This document sets out a chemical problem. The target is an antitoxin protein from Azospirillum, and the binder is a nanobody, a single antibody domain that grips mainly through three loops, CDR1, CDR2 and CDR3. The site is mostly helical. Small nonpolar side chains, many of them alanine, lie among acidic ones, with a few basic groups nearby. A binder must fill the greasy parts closely and still satisfy the charges. Every structure and every binding outcome described here is computed, not measured, so whether any of these designs really binds is unknown.

Target sequence: MATRHEDSPEHKKAHDLAEQALDKAAGGDPRKARDLIEEAKSIDPKIGEEMAREAAEDQKKADKFVDKTDR

Starting binder sequence: QVQLQESGGGLVQAGGSLRLSCAASGNVFEFFPVGWYRQAPGKEREFVAGIAYADYTTYADSVKGRFTISRDNAKNTVYLQMNSLKPEDTAVYYCAVRIVARSLPGGARSYWGQGTQVTVSS

Co-folded model of the target and the binder:
């Protein structure tokens, strides 16, 4: 179910900043990633928890963390 | 390329404790979810515990109250403290990190450790 903030302009902007942060972290720039996450949280204070909760639900599904080694 | 190395497994009596460690070769555990999984002989691999951004933690029902996952970002290490161990906790324990970013081919990539054996004797 979508959160109560998913349709707002603030939520969409914060979500995009958080995704940019993950791109920077994956690319080896953790400092820029932290800056982007802090900016996202200043716009929508719940964005960090939302992303963490979604990742946690995905972890409960072993197939998603097998990375297709069984296929 | 992320490399994960588990340690801390071994043989322990029922009721005992073990602490598993998972060390990463890069600064990935701060941002991306890390999980512990286990696989016992003849069973499918199952989720045990996970830690995500901002220390958001999740546990399988079978281990709640007995296992605690934690993270030390300065050491790029995630821990699984296992207390009140039972014979049914016997398994190979794996750590894994899932790196999710739009810039990655396919949007995500997972890395797994080699596993560490935990054996709980009655």
């Amino acid at each position: 179910m979508a959160t109560r903030h998913e349709d707002s302009p603030e939520h969409k902007k914060a979500h995009d900043l958080a995704e940019q942060a993950l791109d920077k972290a994956a690319g080896g720039d953790p400092r820029k990633a932290r800056d982007l996450i802090e900016e996202a949280k200043s716009i929508d204070p719940k964005i960090g928890e939302e992303m963490a909760r979604e990742a946690a639900e995905d972890q409960k599904k072993a197939d998603k963390f097998v990375d297709k080694t069984d296929r | 390329q992320v490399q994960l190395q588990e340690s801390g497994g071994g043989l322990v009596q029922a009721g005992g404790s073990l602490r598993l460690s998972c060390a990463a070769s890069g600064n990935v555990f701060e941002f991306f979810p890390v999980g512990w999984y286990r696989q016992a002989p003849g069973k499918e691999r199952e989720f045990v515990a996970g830690i995500a951004y901002a220390d958001y933690t999740t546990y399988a029902d079978s281990v709640k109250g007995r296992f605690t996952i934690s993270r030390d970002n300065a050491k790029n290490t995630v821990y699984l403290q296992m207390n009140s161990l039972k014979p049914e906790d016997t398994a190979v324990y794996y750590c894994a990190v899932r790196i999710v970013a739009r810039s990655l081919p396919g949007g995500a990539r997972s890395y797994w450790g080699q596993g560490t054996q935990v054996t709980v004797s009655s």

Residues are counted sequentially along each chain, not by an antibody numbering scheme. In the starting model, the binder's Phe31 and Phe32 in CDR1 cover target residues including Leu22, Ala25, Ala26 and Ile37. Binder Glu30 forms a salt bridge with target Arg34, and binder Arg102 in CDR3 does so with target Asp16, Glu19 and Asp23. This design is the first lead; each candidate is compared with the current lead and replaces it only if predicted to bind better.

How would binding to the target shift if the binder took on A101R, in CDR3?

Result: It would likely weaken, and the lead stays. Ala101 packs against target Asp23. Arg101 forms salt bridges with Glu19 and Asp23, hydrogen-bonds to the backbone of Glu19 and packs on Leu22. The binder also shifts, losing the backbone hydrogen bond from Val34 to target Gln59. Perhaps the new charge pairs do not repay the cost of fitting a much larger side chain.

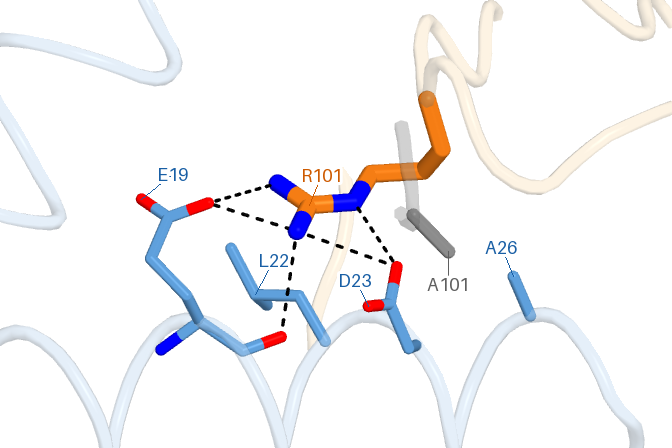
Close-up of A101R, with the old side chain gray, the new one orange and target residues Glu19, Leu22, Asp23 and Ala26 blue. The close-ups each come from a single predicted structure, whose polar contacts are dashed; the text counts only contacts that most of the models share.

What is the expected binding outcome of A52V, a CDR2 substitution?

Result: Probably diminished binding, so the lead is kept. Binder Ala52 packs on the target's own Ala52; Val52 keeps that contact and adds Ala55 and Ala56. Elsewhere, Phe47 loses its packing on target Gln59. The local contacts look richer, so they do not explain the decline.

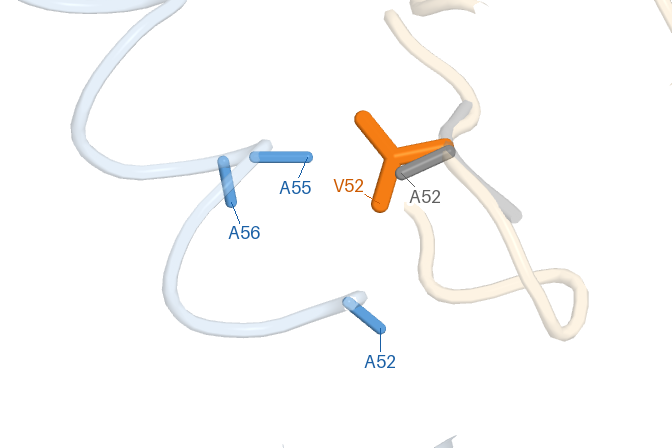
Close-up of A52V beside target residues Ala52, Ala55 and Ala56.

Is the Y53I variant, also changed in CDR2, worse at binding the target than the current lead?

Result: Yes, it is predicted to be worse, and it is not carried forward. Tyr53 packs on target Ile37 and Gly48, whereas Ile53 only grazes Gly48. The smaller side chain probably covers too little of the target here.

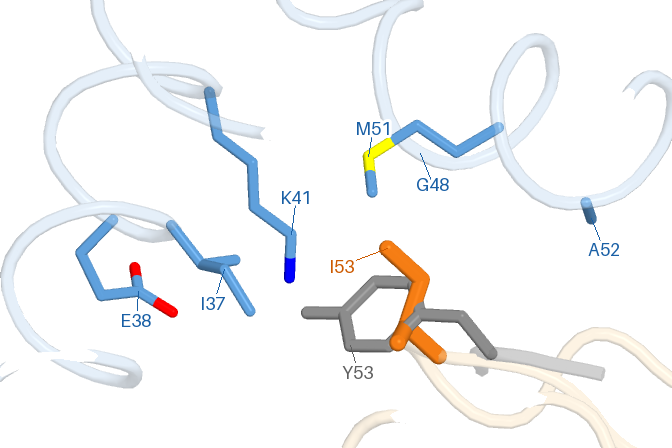
Close-up of Y53I with target residues Ile37, Glu38, Lys41, Gly48, Met51 and Ala52.

Does R102Y, in CDR3, reduce the binder's affinity for the target?

Result: No, predicted affinity seems steady; without a gain, the lead stays. Arg102 has salt bridges to target Asp16, Glu19 and Asp23. Tyr102 gives these up but still packs on Glu19, adds Leu22 and keeps the backbone hydrogen bond to Asp23. Its aromatic packing may offset the lost charge pairing.

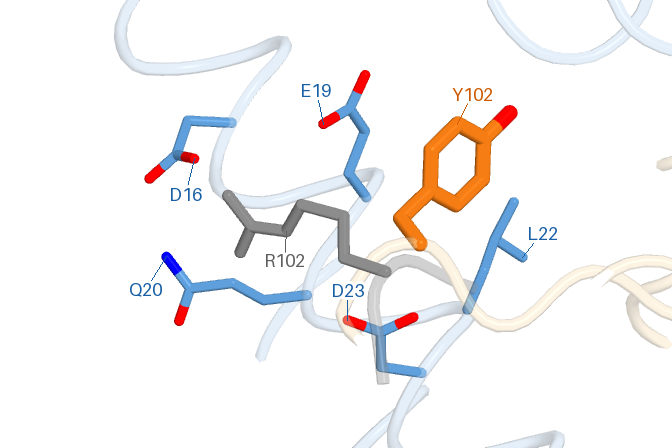
Close-up of R102Y with target residues Asp16, Glu19, Gln20, Leu22 and Asp23.

How would binding shift if the binder took on R98F, R102L and S103H together, all in CDR3?

Result: It would likely weaken, leaving the lead in place. Arg98 packs on target Phe65, and Phe98 adds Asp58. Leu102 loses the salt bridges to Asp16, Glu19 and Asp23, keeping only a backbone hydrogen bond to Asp23. Ser103 has two hydrogen bonds to Asp23; His103 has only slight contact with Asp23 and Ala26. Lost polar contacts may outweigh the added packing, but the three effects cannot be separated.

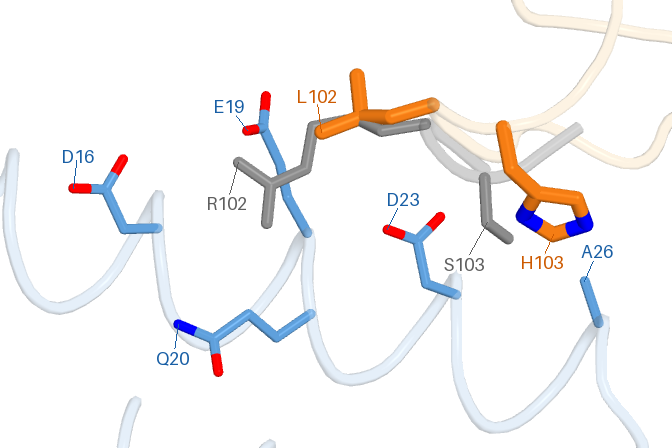
Close-up of R102L and S103H with target residues Asp16, Glu19, Gln20, Asp23 and Ala26.

What is the expected binding outcome of P33L, in CDR1?

Result: Probably improved binding, so this candidate becomes the current lead. Pro33 packs on target Ala55 and Gln59; Leu33 keeps both and adds Ala56. The binder shifts, and Tyr37 gains a hydrogen bond to target Asp63, although Glu44 now lies near the like-charged Asp67. A larger nonpolar side chain probably suits this alanine-lined patch.

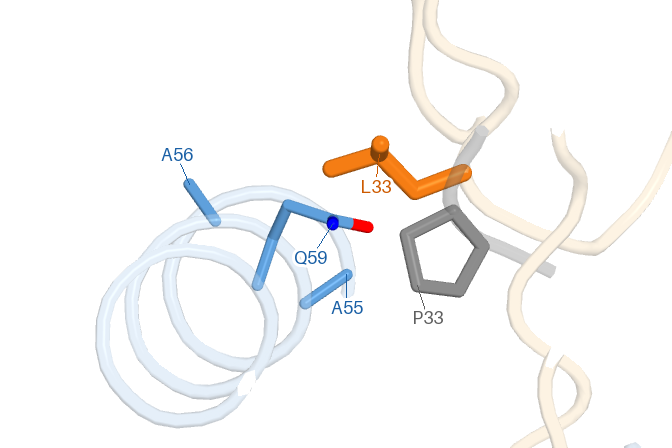
Close-up of P33L with target residues Ala55, Ala56 and Gln59.

Is the S103K variant, changed in CDR3, worse at binding the target than the current lead?

Result: No, it is predicted to be equivalent, and the lead is unchanged. Ser103 packs on target Asp23 and hydrogen-bonds to it through both backbone and side chain. Lys103 holds no lasting contact, though neighboring Arg102 gains a salt bridge with Glu19. The serine's contacts may therefore contribute little overall.

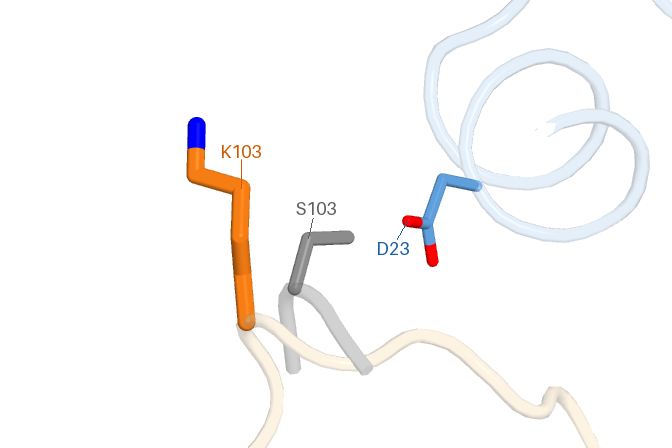
Close-up of S103K with target residue Asp23.

Does combining F32V in CDR1 with I99L and A101L in CDR3 reduce the binder's affinity for the target?

Result: Yes, predicted affinity seems to fall sharply, and the lead stays. Phe32 packs on target Leu22, Ala25 and Ala26, Ile99 on Ala26, and Ala101 on Asp23. With the substitutions, the model finds no dependable placement, so no new contacts can be read. Blame cannot be divided among the three.

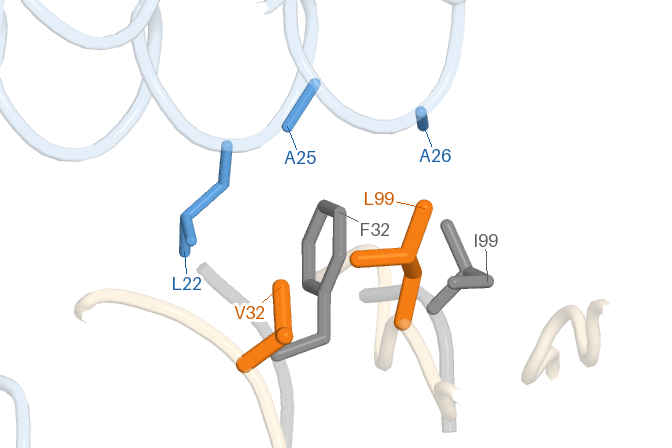
Close-up of F32V and I99L with target residues Leu22, Ala25 and Ala26.

How would binding shift if the binder took on I99W, in CDR3?

Result: It would likely weaken greatly, so the lead is retained. Ile99 packs on target Ala26, while the tryptophan variant has no binding arrangement that can be trusted. Tryptophan's bulk is probably too much for this position.

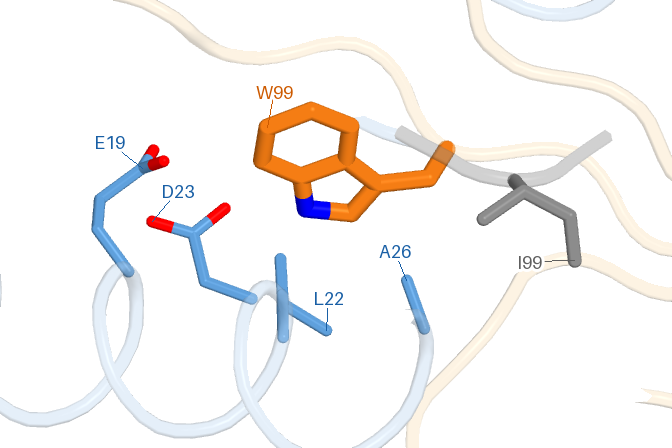
Close-up of I99W with target residues Glu19, Leu22, Asp23 and Ala26.

What is the expected binding outcome of Y53E in CDR2 with R102Y and S103E in CDR3?

Result: Probably much diminished binding; the lead holds. Tyr53 packs on target Ile37, Lys41, Gly48 and Met51 and hydrogen-bonds to Lys41. Arg102 has salt bridges to Asp16 and Asp23, and Ser103 hydrogen-bonds to Asp23. The replacements yield no reliable docked model, and their separate effects remain unknown.

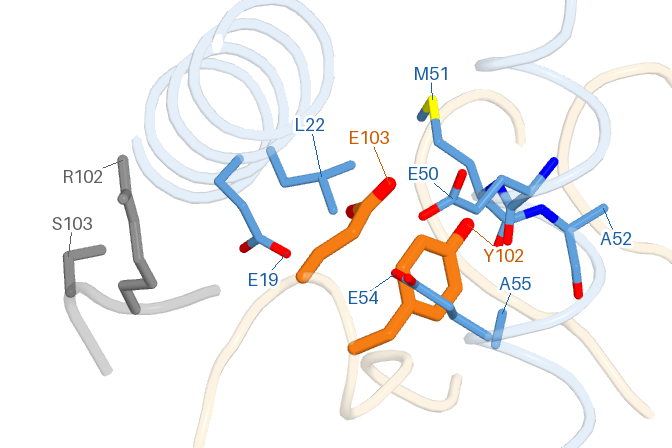
Close-up of R102Y and S103E, laid onto the earlier design's pose, with target residues Glu19, Leu22, Glu50, Met51, Ala52, Glu54 and Ala55.

Is the variant with S103E alone worse at binding the target than the current lead?

Result: No, it is predicted to be equivalent, and the lead is not replaced. Ser103's packing and hydrogen bonds to target Asp23 disappear, and Glu103 makes no stable contact of its own. Ala101 also leaves Asp23, but the like-charge approach of Glu44 to Asp67 is relieved. As with lysine here, losing the serine's contacts seems affordable.

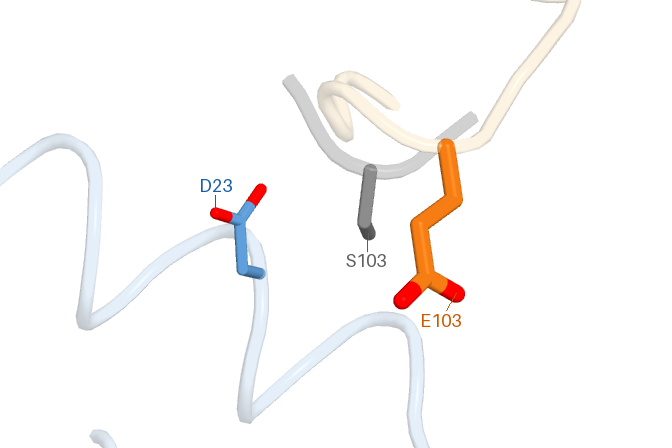
Close-up of S103E with target residue Asp23.

Does combining F32I in CDR1 with R98I and R102S in CDR3 reduce the binder's affinity for the target?

Result: Yes, predicted affinity seems to drop a long way, so the lead stays. Phe32 covers target Leu22, Ala25 and Ala26. Arg98 packs on Asp58 and Ala62 and forms a salt bridge with Asp58; Arg102 pairs with Asp16 and Asp23. The combined variant has no credible pose. Losing two positive charges near acids may contribute, but the loss of the aromatic ring cannot be separated from it.

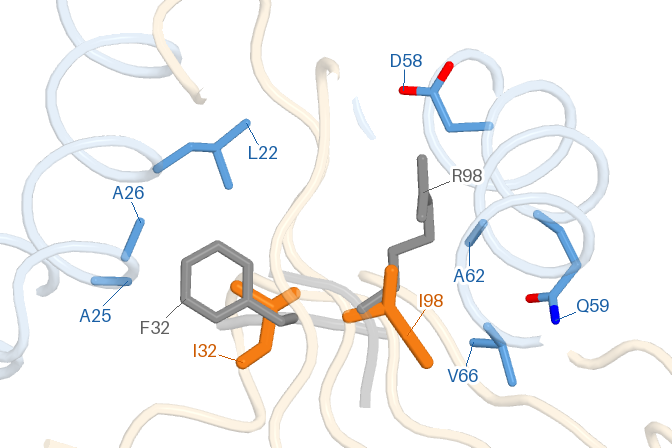
Close-up of R98I and F32I with target residues Leu22, Ala25, Ala26, Asp58, Gln59, Ala62 and Val66.

How would binding shift if the binder took on Y53L and Y56V in CDR2 with V100A in CDR3?

Result: It would probably strengthen, making this the new current lead. Leu53 keeps Tyr53's packing on target Gly48 and Met51 but gives up Ile37 and Lys41. Val56 retains Glu49 and Ala52, and residue 100 has only marginal contact before and after. Nearby, Ala54 gains packing on Gly48 and Glu49. Compact nonpolar side chains may suit the CDR2 side, though no single substitution can take the credit.

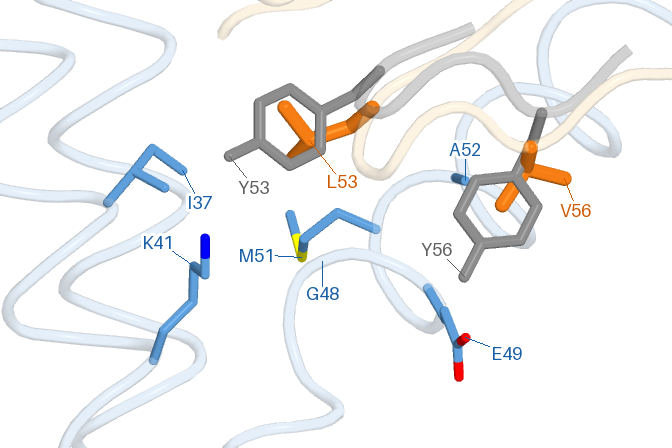
Close-up of Y53L and Y56V with target residues Ile37, Lys41, Gly48, Glu49, Met51 and Ala52.

What is the expected binding outcome of F31V, in CDR1?

Result: Probably far weaker binding, so the lead is kept. Phe31 packs across target Ala25, Pro30, Ala33, Arg34 and Ile37. With valine, no pose is secure enough to interpret. The smaller side chain, lacking a ring, probably cannot replace that broad coverage.

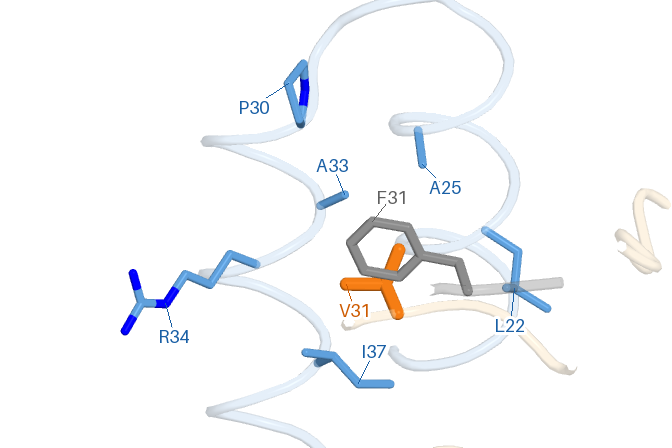
Close-up of F31V with target residues Leu22, Ala25, Pro30, Ala33, Arg34 and Ile37.

Is the R98W variant, changed in CDR3, worse at binding the target than the current lead?

Result: Yes, it is predicted to be worse, and the lead remains. Arg98 packs on target Asp58, Gln59 and Ala62 and has a salt bridge with Asp58. Trp98 keeps Gln59 and Ala62 but loses Asp58 altogether. The missing charge pair is a likely reason.

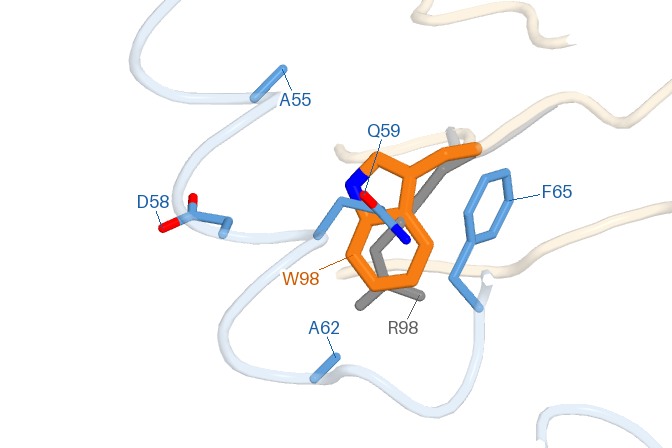
Close-up of R98W with target residues Ala55, Asp58, Gln59, Ala62 and Phe65.

Does F31M, in CDR1, reduce the binder's affinity for the target?

Result: Yes, predicted affinity seems to decrease severely; the lead stands. Phe31's packing on target Ala25, Pro30, Ala33, Arg34 and Ile37 has no readable counterpart, because the methionine variant lacks a convincing pose. Methionine is nonpolar but not aromatic, so the ring itself may matter.

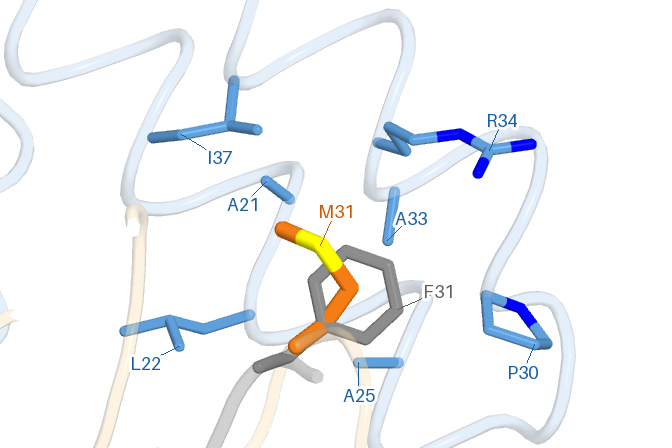
Close-up of F31M with target residues Ala21, Leu22, Ala25, Pro30, Ala33, Arg34 and Ile37.

How would binding shift if the binder took on F32W, in CDR1?

Result: It would likely weaken by a large margin, so the lead is unchanged. Phe32 packs on target Leu22, Ala25 and Ala26; for Trp32, the model cannot settle the complex. Tryptophan is aromatic too, so its extra size is the likelier problem.

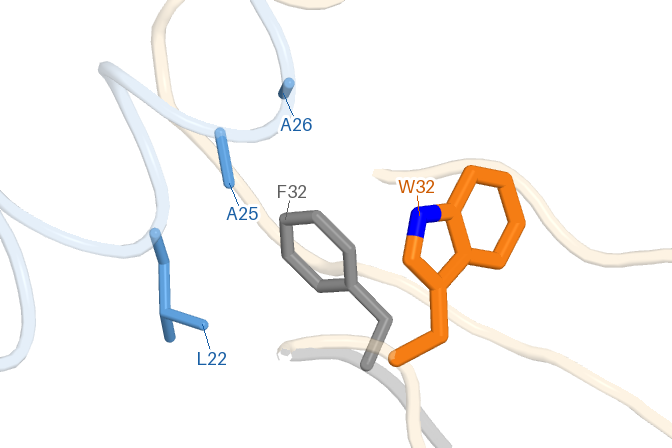
Close-up of F32W with target residues Leu22, Ala25 and Ala26.

What is the expected binding outcome of F32L in CDR1, A52E in CDR2 and R102S in CDR3, made together?

Result: Probably severely diminished binding, and the lead stays. Phe32's packing on target Leu22, Ala25 and Ala26, binder Ala52's contact with target Ala52, and Arg102's salt bridges to Asp16 and Asp23 are all put at risk. No trustworthy complex emerges to show what replaces them, or which change does the most harm.

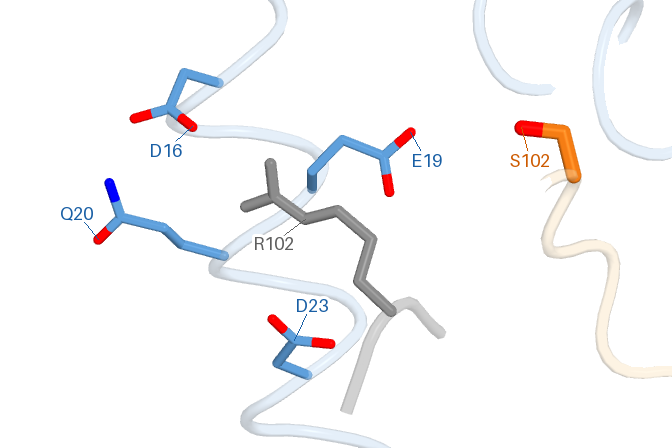
Close-up of R102S, laid onto the earlier design's pose, with target residues Asp16, Glu19, Gln20 and Asp23.

Is the variant carrying L53I and V56L in CDR2 and R102P in CDR3 worse at binding the target than the current lead?

Result: Yes, it is predicted to be far worse, and the lead is kept. Leu53 packs on target Gly48 and Met51, Val56 on Glu49 and Ala52, and Arg102 pairs with Asp16 and Asp23. The new version gives no pose firm enough to examine. Proline cannot supply arginine's charge, but the CDR2 changes may also contribute.

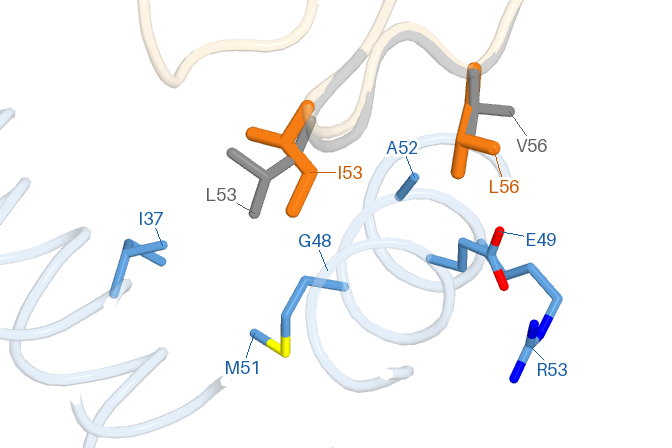
Close-up of L53I and V56L, laid onto the earlier design's pose, with target residues Ile37, Gly48, Glu49, Met51, Ala52 and Arg53.

The overall best design is therefore the lead carrying P33L, Y53L, Y56V and V100A. It is predicted to bind far better than the starting design, and its modelled interface is confident.

Final binder sequence: QVQLQESGGGLVQAGGSLRLSCAASGNVFEFFLVGWYRQAPGKEREFVAGIALADVTTYADSVKGRFTISRDNAKNTVYLQMNSLKPEDTAVYYCAVRIAARSLPGGARSYWGQGTQVTVSS

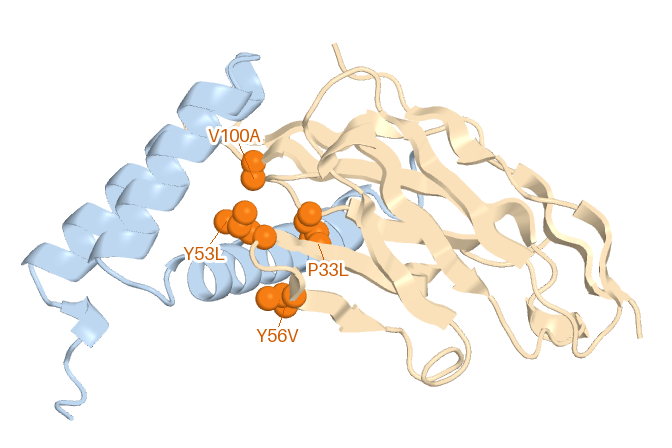
The whole final complex, with the target pale blue, the binder pale orange and the side chains that differ from the start shown as orange spheres.

What does this target want from a binder? The predictions favor phenylalanine at binder positions 31 and 32, over the target's Leu22, Ala25, Ala26, Pro30 and Ile37. At 31, valine and methionine both fail badly; at 32, tryptophan alone does, while smaller nonpolar residues fail only in combinations. Isoleucine at 99 is favored over tryptophan, and leucine at 33 over proline.

In CDR2, alanine at 52 is preferred to valine, though the contacts do not say why. Leucine at 53 and valine at 56 belong to a successful combination, so their individual value is unproven. Isoleucine at 53 does worse than the original tyrosine.

For the acidic areas, the predictions favor arginine at 98, facing Asp58. Arginine at 102 matches Asp16 and Asp23, yet tyrosine did equally well there in the starting design, so charge is not strictly required. Position 103 tolerates lysine or glutamate, while arginine at 101 is unfavorable despite its new salt bridges. The advice is to protect the closely packed CDR1 aromatics, avoid oversized side chains at 32 and 99, and not assume that an added contact means better binding.